# Editing a minibinder against an ArsR family transcriptional regulator

The target is an ArsR family transcriptional regulator from Nitrososphaera, or possibly one domain of it.

Target sequence: MARKKELEKALESGPLERLFAGNATAKILDFLSTFREFDYSESDIARYSGVSIRHAQRELPKLERLKLIKMTRISGKSKMYRMDAESQTGMTASKFGLALASIEVDSVLAKEKQKEKPLTA

Starting binder sequence: MSRRERVEREVERVVEELKRLGLLRDDDVRSFRLVIEAVGREKGDDSILDAVERLREFLERRRAQ

This is the structural model for those sequences.
């Protein structure tokens, strides 16, 4: 129970966010790469990534130009975006995020074993 | 040396380490650099240097285990 909750806390923030000290662009990419099968409006991306709508509006066009994300459709006046898992840039960002998360999970598990030093015999 | 030149050097060093460990293919190096620059530019070159140092620390812990 406690170990599972510690792992869940370690995974609540995304790997790019942890690498870049809470950077807003990192939060956006972590969110979209985690939920890569769905598209989201600018406002939903801001809400779920925990960034301001101004940050999302500024950063999403830049990320689209780099092919990290793609605009999938317009719904009313809202642009909808999704992780670009087909571009090399988007695939590289996704793969790198997963590699970082794996390294950090292993580090958390190693620390928990050290704290649990239950073996005296 | 300039701050920008230091960023380029430190990014190159971590790229080579990632390739050596099999965590980054040659074909992905350009895209990796684009990701680092895209995310790190928000807060400037110092944030990229900090991120690269954290990445090197993660890799060192992995190797030491």
């Amino acid at each position: 129970m406690a170990r599972k909750k510690e792992l869940e806390k370690a995974l609540e923030s995304g790997p790019l966010e942890r690498l870049f000290a809470g950077n807003a662009t990192a939060k956006i990419l972590d969110f979209l790469s985690t939920f890569r099968e769905f598209d989201y409006s600018e406002s939903d991306i801001a809400r779920y990534s925990g960034v301001s709508i101004r940050h999302a509006q500024r950063e999403l066009p830049k990320l689209e130009r780099l092919k990290l994300i793609k605009m999938t459709r317009i719904s009313g006046k809202s642009k909808m975006y999704r992780m670009d898992a087909e571009s090399q840039t988007g695939m590289t960002a996704s793969k790198f995020g997963l590699a970082l998360a794996s390294i950090e999970v292993d580090s958390v598990l190693a620390k928990e074993k050290q704290k649990e030093k239950p073996l005296t015999a | 040396m300039s701050r920008r030149e230091r960023v380029e050097r430190e990014v190159e060093r971590v790229v080579e380490e990632l390739k050596r460990l099999g965590l980054l293919r040659d074909d992905d190096v350009r895209s990796f650099r684009l990701v680092i620059e895209a995310v790190g530019r928000e807060k400037g070159d110092d944030s990229i240097l900090d991120a690269v140092e954290r990445l090197r620390e993660f890799l060192e812990r992995r190797r030491a285990q």

Structures and outcomes alike are computed, not measured: each effect reflects how a model rates the predicted interface.

## Round 1: valine 39 to isoleucine

Changing valine 39 to isoleucine, in the binder's second helix, comes out ahead in the prediction. Valine rests against the target's Phe20 and Ala26, with a backbone hydrogen bond to Asn23. Isoleucine keeps these, fits more closely against Asn23 and reaches Leu16 and Leu29. Its extra carbon probably fills spare room in a hydrophobic pocket. This design becomes the baseline.

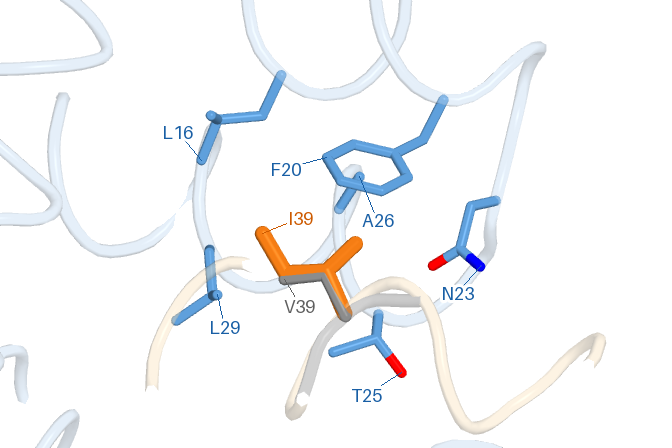
Binder valine 39 (gray, old) to isoleucine (orange, new), with target residues in blue, including Leu16, Phe20, Ala26 and Leu29. Here and below, any dashes link polar atoms that lie close in one sampled model; only those that persist from model to model count as bonds in the text.

## Round 2: aspartate 28 to glutamate

The edit of aspartate 28 to glutamate, early in the second helix, is predicted to be neutral. Aspartate hydrogen-bonds to the target's Gln88 and forms a salt bridge with Lys95. The longer glutamate keeps the bridge and lies against Lys95 but loses the hydrogen bond, apparently an even trade. The baseline stands.

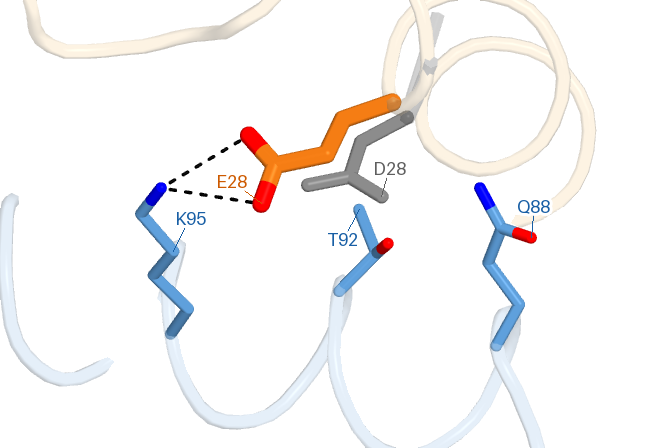
Aspartate 28 to glutamate, beside target Gln88, Thr92 and Lys95.

## Round 3: alanine 51 to methionine

In the third helix, alanine 51 to methionine is predicted to be harmful. Both residues touch the target's Leu19 and Phe20. Elsewhere, the helix gains contacts with target Leu19, Ala21 and Leu100, while binder Glu42 loses a hydrogen bond to the backbone of target Thr25. The added bulk may disturb a close fit, and alanine stays.

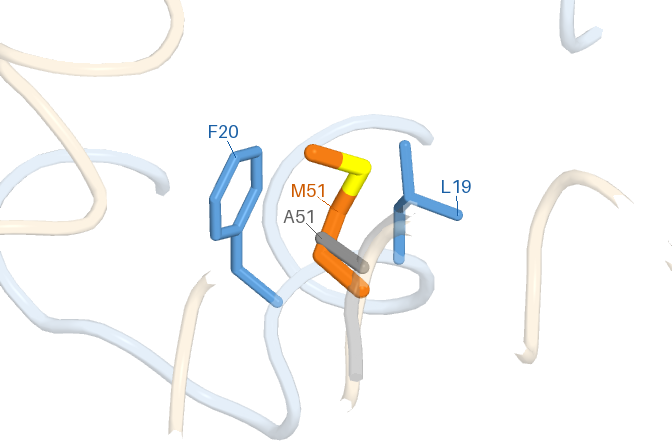
Alanine 51 to methionine, beside target Leu19 and Phe20.

## Round 4: lysine 43 to aspartate

Swapping lysine 43 to aspartate, in the second helix, is predicted to be beneficial. Lysine only grazes the target's Asn23, whereas aspartate hydrogen-bonds to it. A short carboxylate is a good acceptor for an asparagine amide, which may explain the gain, although binder Glu42 loses its bond to the backbone of target Thr25. Asp43 joins Ile39 in the baseline.

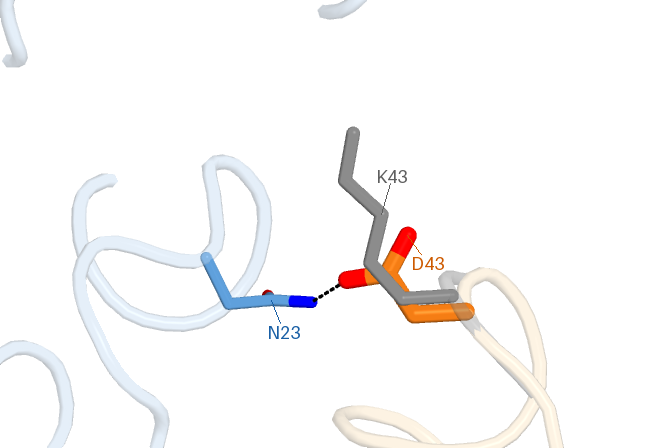
Lysine 43 to aspartate, beside target Asn23.

## Round 5: arginine 54 to phenylalanine

With arginine 54 to phenylalanine, the design comes out far behind in the prediction. From the third helix, arginine both leans on the target's Leu19 and hydrogen-bonds to its backbone. Phenylalanine still touches Leu19, but its ring cannot donate that bond, the likely cause of the loss. Arginine is retained.

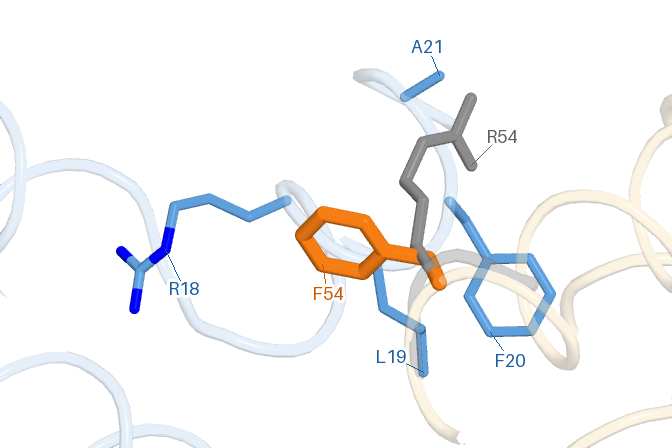
Arginine 54 to phenylalanine, near target Arg18, Leu19, Phe20 and Ala21.

## Round 6: glutamate 42 to valine

Glutamate 42 to valine, in the second helix, is predicted to be harmless. Glutamate hydrogen-bonds to the target's Thr25 and His55 and pairs with Arg58, but also sits near the like-charged Glu59. Valine merely brushes Asn23, Thr25 and Glu59, while binder Phe58 gains contact with target Glu104. Glutamate's attractions may be offset by repulsion and the cost of shedding water. The baseline is unchanged.

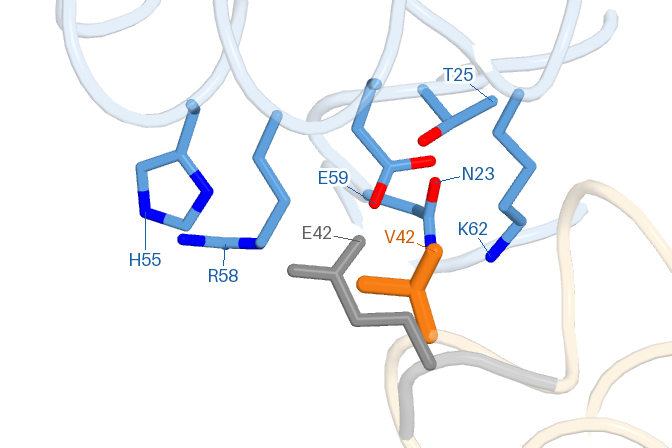
Glutamate 42 to valine, near target Thr25, His55, Arg58 and Glu59.

## Round 7: leucine 34 to tyrosine

Turning leucine 34 to tyrosine, in the second helix, is predicted to be strongly deleterious. Leucine hardly reaches the target's Thr89. Tyrosine presses against both Thr89 and Leu66, and binder Phe58 gains contact with target Glu104. These gains do not explain the result, a reminder that more contact need not mean a better interface. Leucine stays.

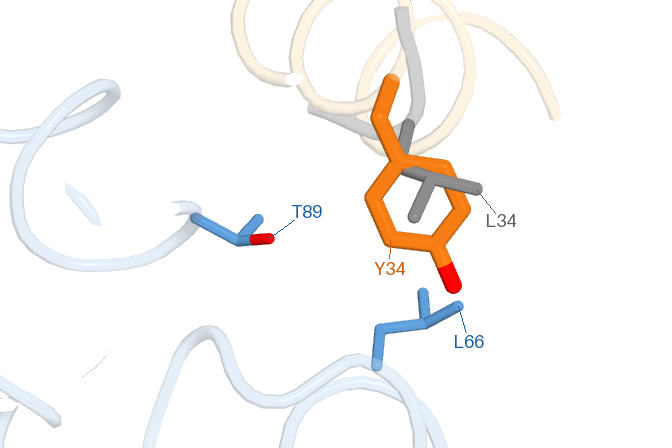
Leucine 34 to tyrosine, beside target Leu66 and Thr89.

## Round 8: isoleucine 39 to tyrosine

The prediction puts isoleucine 39 to tyrosine far behind the baseline. Isoleucine nestles among the target's Leu16, Phe20, Asn23, Ala26 and Leu29, but with tyrosine the binder cannot be placed reliably. A pocket that accepts one extra carbon probably cannot take a rigid ring with a polar tip. Isoleucine is kept.

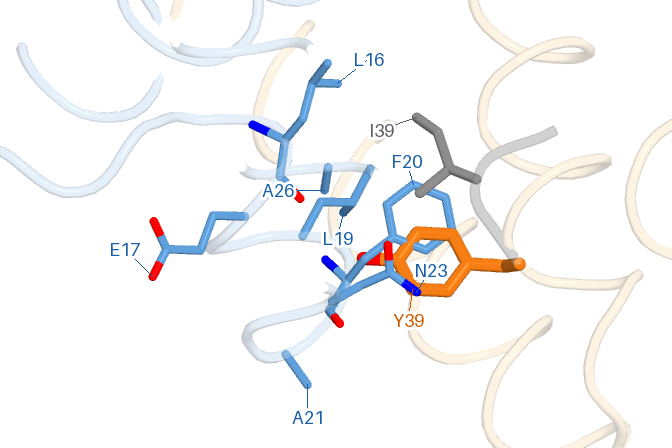
Isoleucine 39 to tyrosine, laid onto the earlier pose, near target Leu16, Phe20, Asn23 and Ala26.

## Round 9: glutamate 42 to proline

Changing glutamate 42 to proline is predicted to be very harmful. Glutamate's links to the target's Thr25, His55 and Arg58 vanish, and proline finds no lasting partner. The binder shifts, Asp28 losing its salt bridge to target Lys95 and Ile39 its snug fit against target Asn23. Since valine is tolerated here, the likely culprit is proline's distortion of the helix backbone. The edit is dropped.

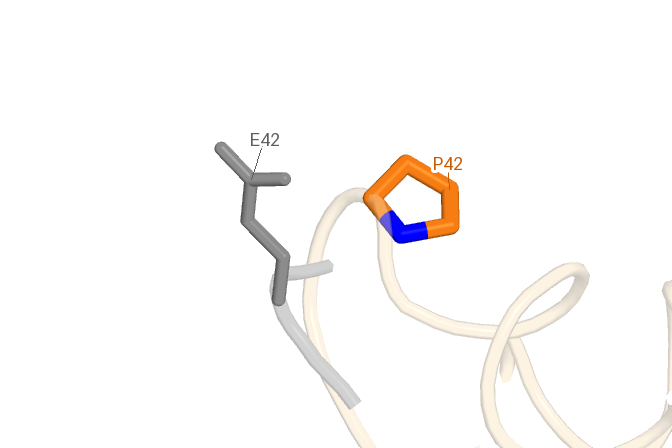
Glutamate 42 to proline, with the old binder laid onto the new pose and no target residue close enough to draw.

## Round 10: phenylalanine 58 to leucine

Phenylalanine 58 to leucine, in the third helix, is predicted to be helpful. In the baseline, the ring only skims the target's Leu19, Leu100, Ile103 and Glu104. Leucine settles against Glu104. The smaller side chain may let the helix seat better, though the contacts alone cannot establish this. Leu58 enters the baseline.

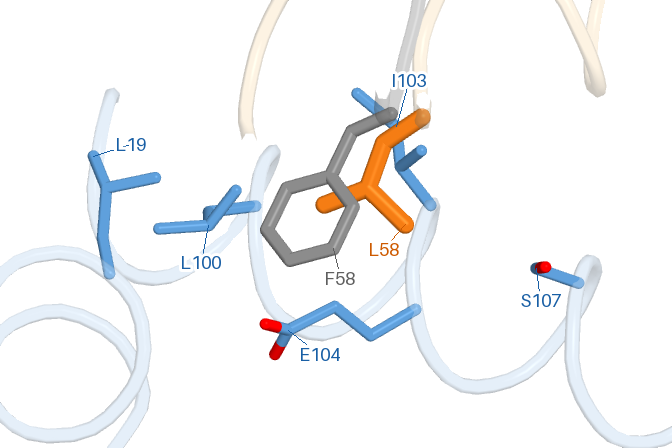
Phenylalanine 58 to leucine, near target Leu19, Leu100, Ile103 and Glu104.

## Round 11: glutamate 42 to lysine

Reversing the charge with glutamate 42 to lysine comes out level in the prediction. Glutamate now pairs with the target's Arg58 and lies near Glu59. Lysine instead pairs with Glu59 and lies near the positive Arg58 and Lys62. This patch of mixed charge seems to offer either sign both attraction and repulsion. Glutamate remains.

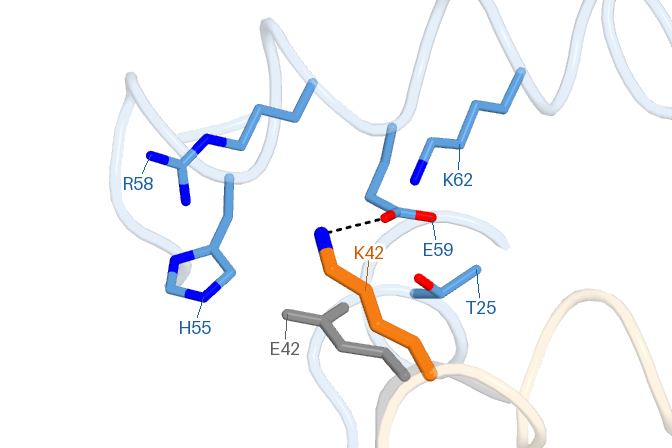
Glutamate 42 to lysine, near target Arg58, Glu59 and Lys62.

## Round 12: valine 35 to isoleucine

In the middle of the second helix, valine 35 to isoleucine is predicted to be neutral. Valine sits against the target's Ala93, and isoleucine also reaches Leu68, Thr89 and Thr92. Unlike the same edit at binder position 39, this brings no clear gain, and the contacts do not reveal why. Valine stays.

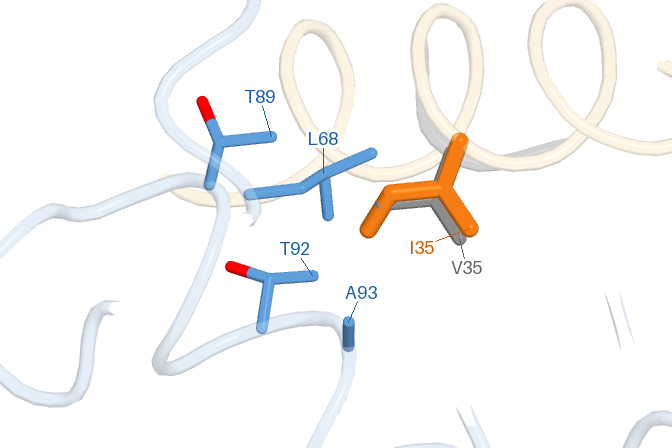
Valine 35 to isoleucine, among target Leu68, Thr89, Thr92 and Ala93.

## Round 13: arginine 61 to glutamate

Arginine 61 to glutamate, late in the third helix, is predicted to be harmless. Arginine makes glancing contact with the target's Ser107, while glutamate hydrogen-bonds to it and forms a salt bridge with Lys111. Such bonds at the rim of an interface compete with water, so they may add little. The edit is not carried forward.

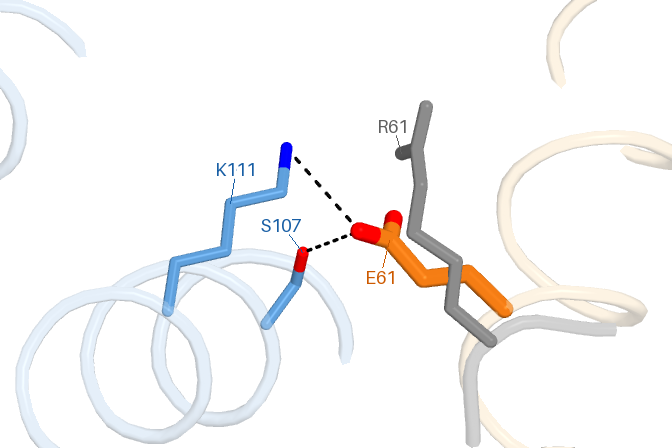
Arginine 61 to glutamate, beside target Ser107 and Lys111.

## Round 14: aspartate 28 to glutamate

On the present baseline, aspartate 28 to glutamate is predicted to be neutral, as before. Aspartate now has only its hydrogen bond to the target's Gln88, which glutamate exchanges for a salt bridge and close contact with Lys95. Either polar partner seems to serve, and aspartate remains.

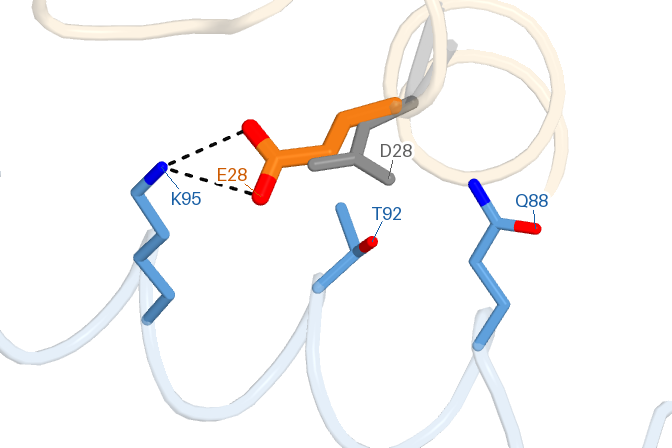
Aspartate 28 to glutamate, near target Gln88, Thr92 and Lys95.

## Round 15: phenylalanine 32 to proline

Phenylalanine 32 to proline comes out far behind in the prediction. Phenylalanine extends from the second helix to meet the target's Phe96, whereas the proline variant has no dependable placement. The edit removes an aromatic contact and a backbone hydrogen-bond donor at once, so either could be responsible. The baseline holds.

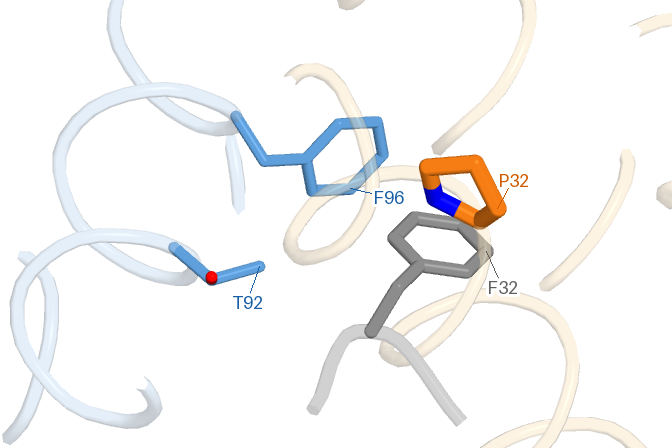
Phenylalanine 32 to proline, laid onto the earlier pose, near target Thr92 and Phe96.

## Round 16: valine 35 to proline

Editing valine 35 to proline is predicted to be severely deleterious. Valine touches the target's Ala93, but with proline the position of the whole binder becomes uncertain. Valine and isoleucine both work here and proline is not bulkier, so a kink in the helix is the likeliest explanation. Valine is retained.

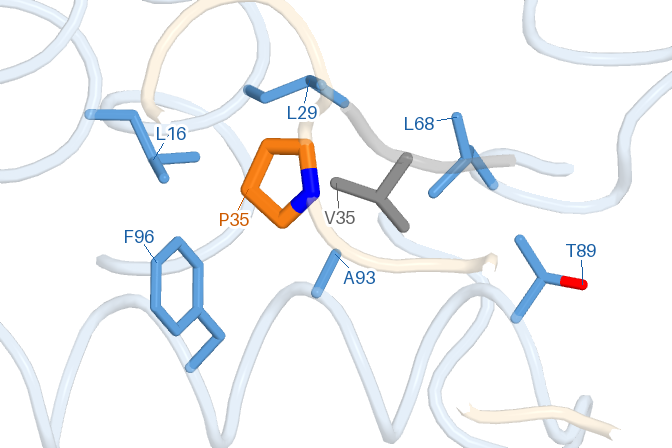
Valine 35 to proline, laid onto the earlier pose, near target Leu68, Thr89, Ala93 and Phe96.

## Round 17: alanine 51 to isoleucine

Alanine 51 to isoleucine is predicted to be very harmful. Isoleucine meets the same target residues, Leu19 and Phe20, but binder Ile39 loses touch with target Leu16. Together with methionine, this suggests that bulk here props the proteins apart, with isoleucine's branch near the backbone especially hard to accommodate. Alanine stays.

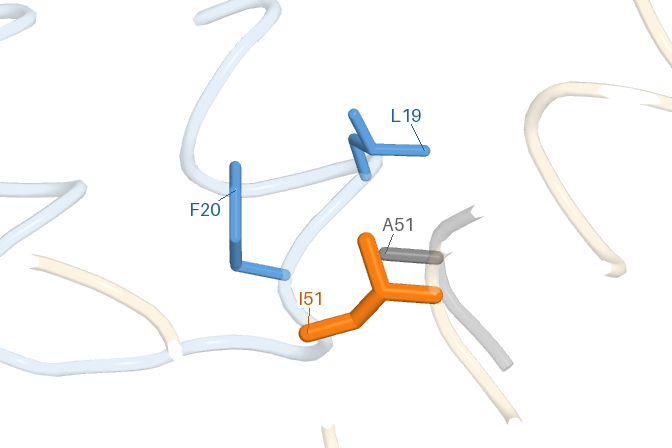
Alanine 51 to isoleucine, beside target Leu19 and Phe20.

## Round 18: isoleucine 39 to asparagine

Switching isoleucine 39 to asparagine leaves the design far behind in the prediction. In place of isoleucine's fit among the target's Leu16, Phe20, Ala26 and Leu29, no trustworthy arrangement emerges. Asparagine is small enough, but burying its polar amide among oily side chains is probably costly. The baseline stands.

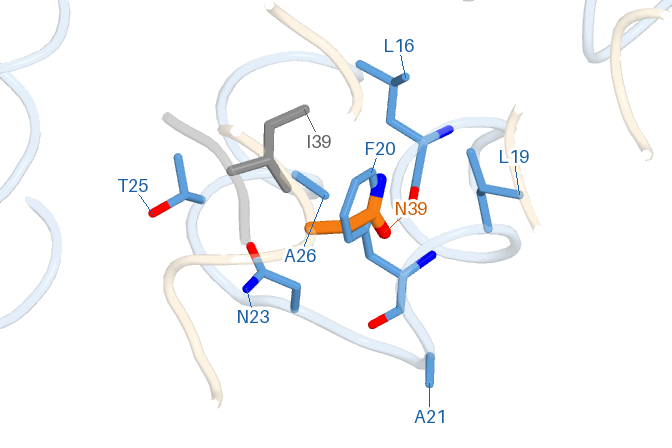
Isoleucine 39 to asparagine, laid onto the earlier pose, near target Leu16, Phe20, Asn23 and Ala26.

## The final design

The best design carries valine 39 to isoleucine, lysine 43 to aspartate and phenylalanine 58 to leucine. It comes out far ahead of the start in the prediction, with a confidently modelled interface.

Final binder sequence: MSRRERVEREVERVVEELKRLGLLRDDDVRSFRLVIEAIGREDGDDSILDAVERLRELLERRRAQ

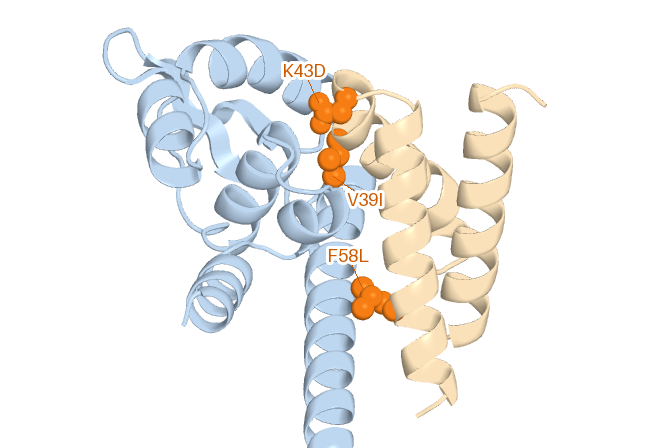
The final complex, with the target pale blue, the binder pale orange and the changed side chains as orange spheres.

## What this target wants

The predictions favor a closely fitted hydrophobic core. Binder position 39 needs a medium, branched, nonpolar side chain for the target's Leu16, Phe20, Ala26 and Leu29, with isoleucine the best tried. Binder position 51 does best as a small alanine against target Leu19 and Phe20. Binder Phe32 meets target Phe96, and valine or isoleucine at 35 covers target Ala93. At binder position 58, leucine is preferred to phenylalanine.

Among polar contacts, the predictions favor binder Arg54 bonding to the backbone of target Leu19, and binder Asp43 bonding to target Asn23. The binder's edges are more forgiving, accepting either acid at 28, either charge or valine at 42, and either charge at 61.

The edits to avoid, by prediction, are proline in the binder's second helix, tyrosine at 34 or 39, asparagine at 39, added bulk at 51 and phenylalanine at 54.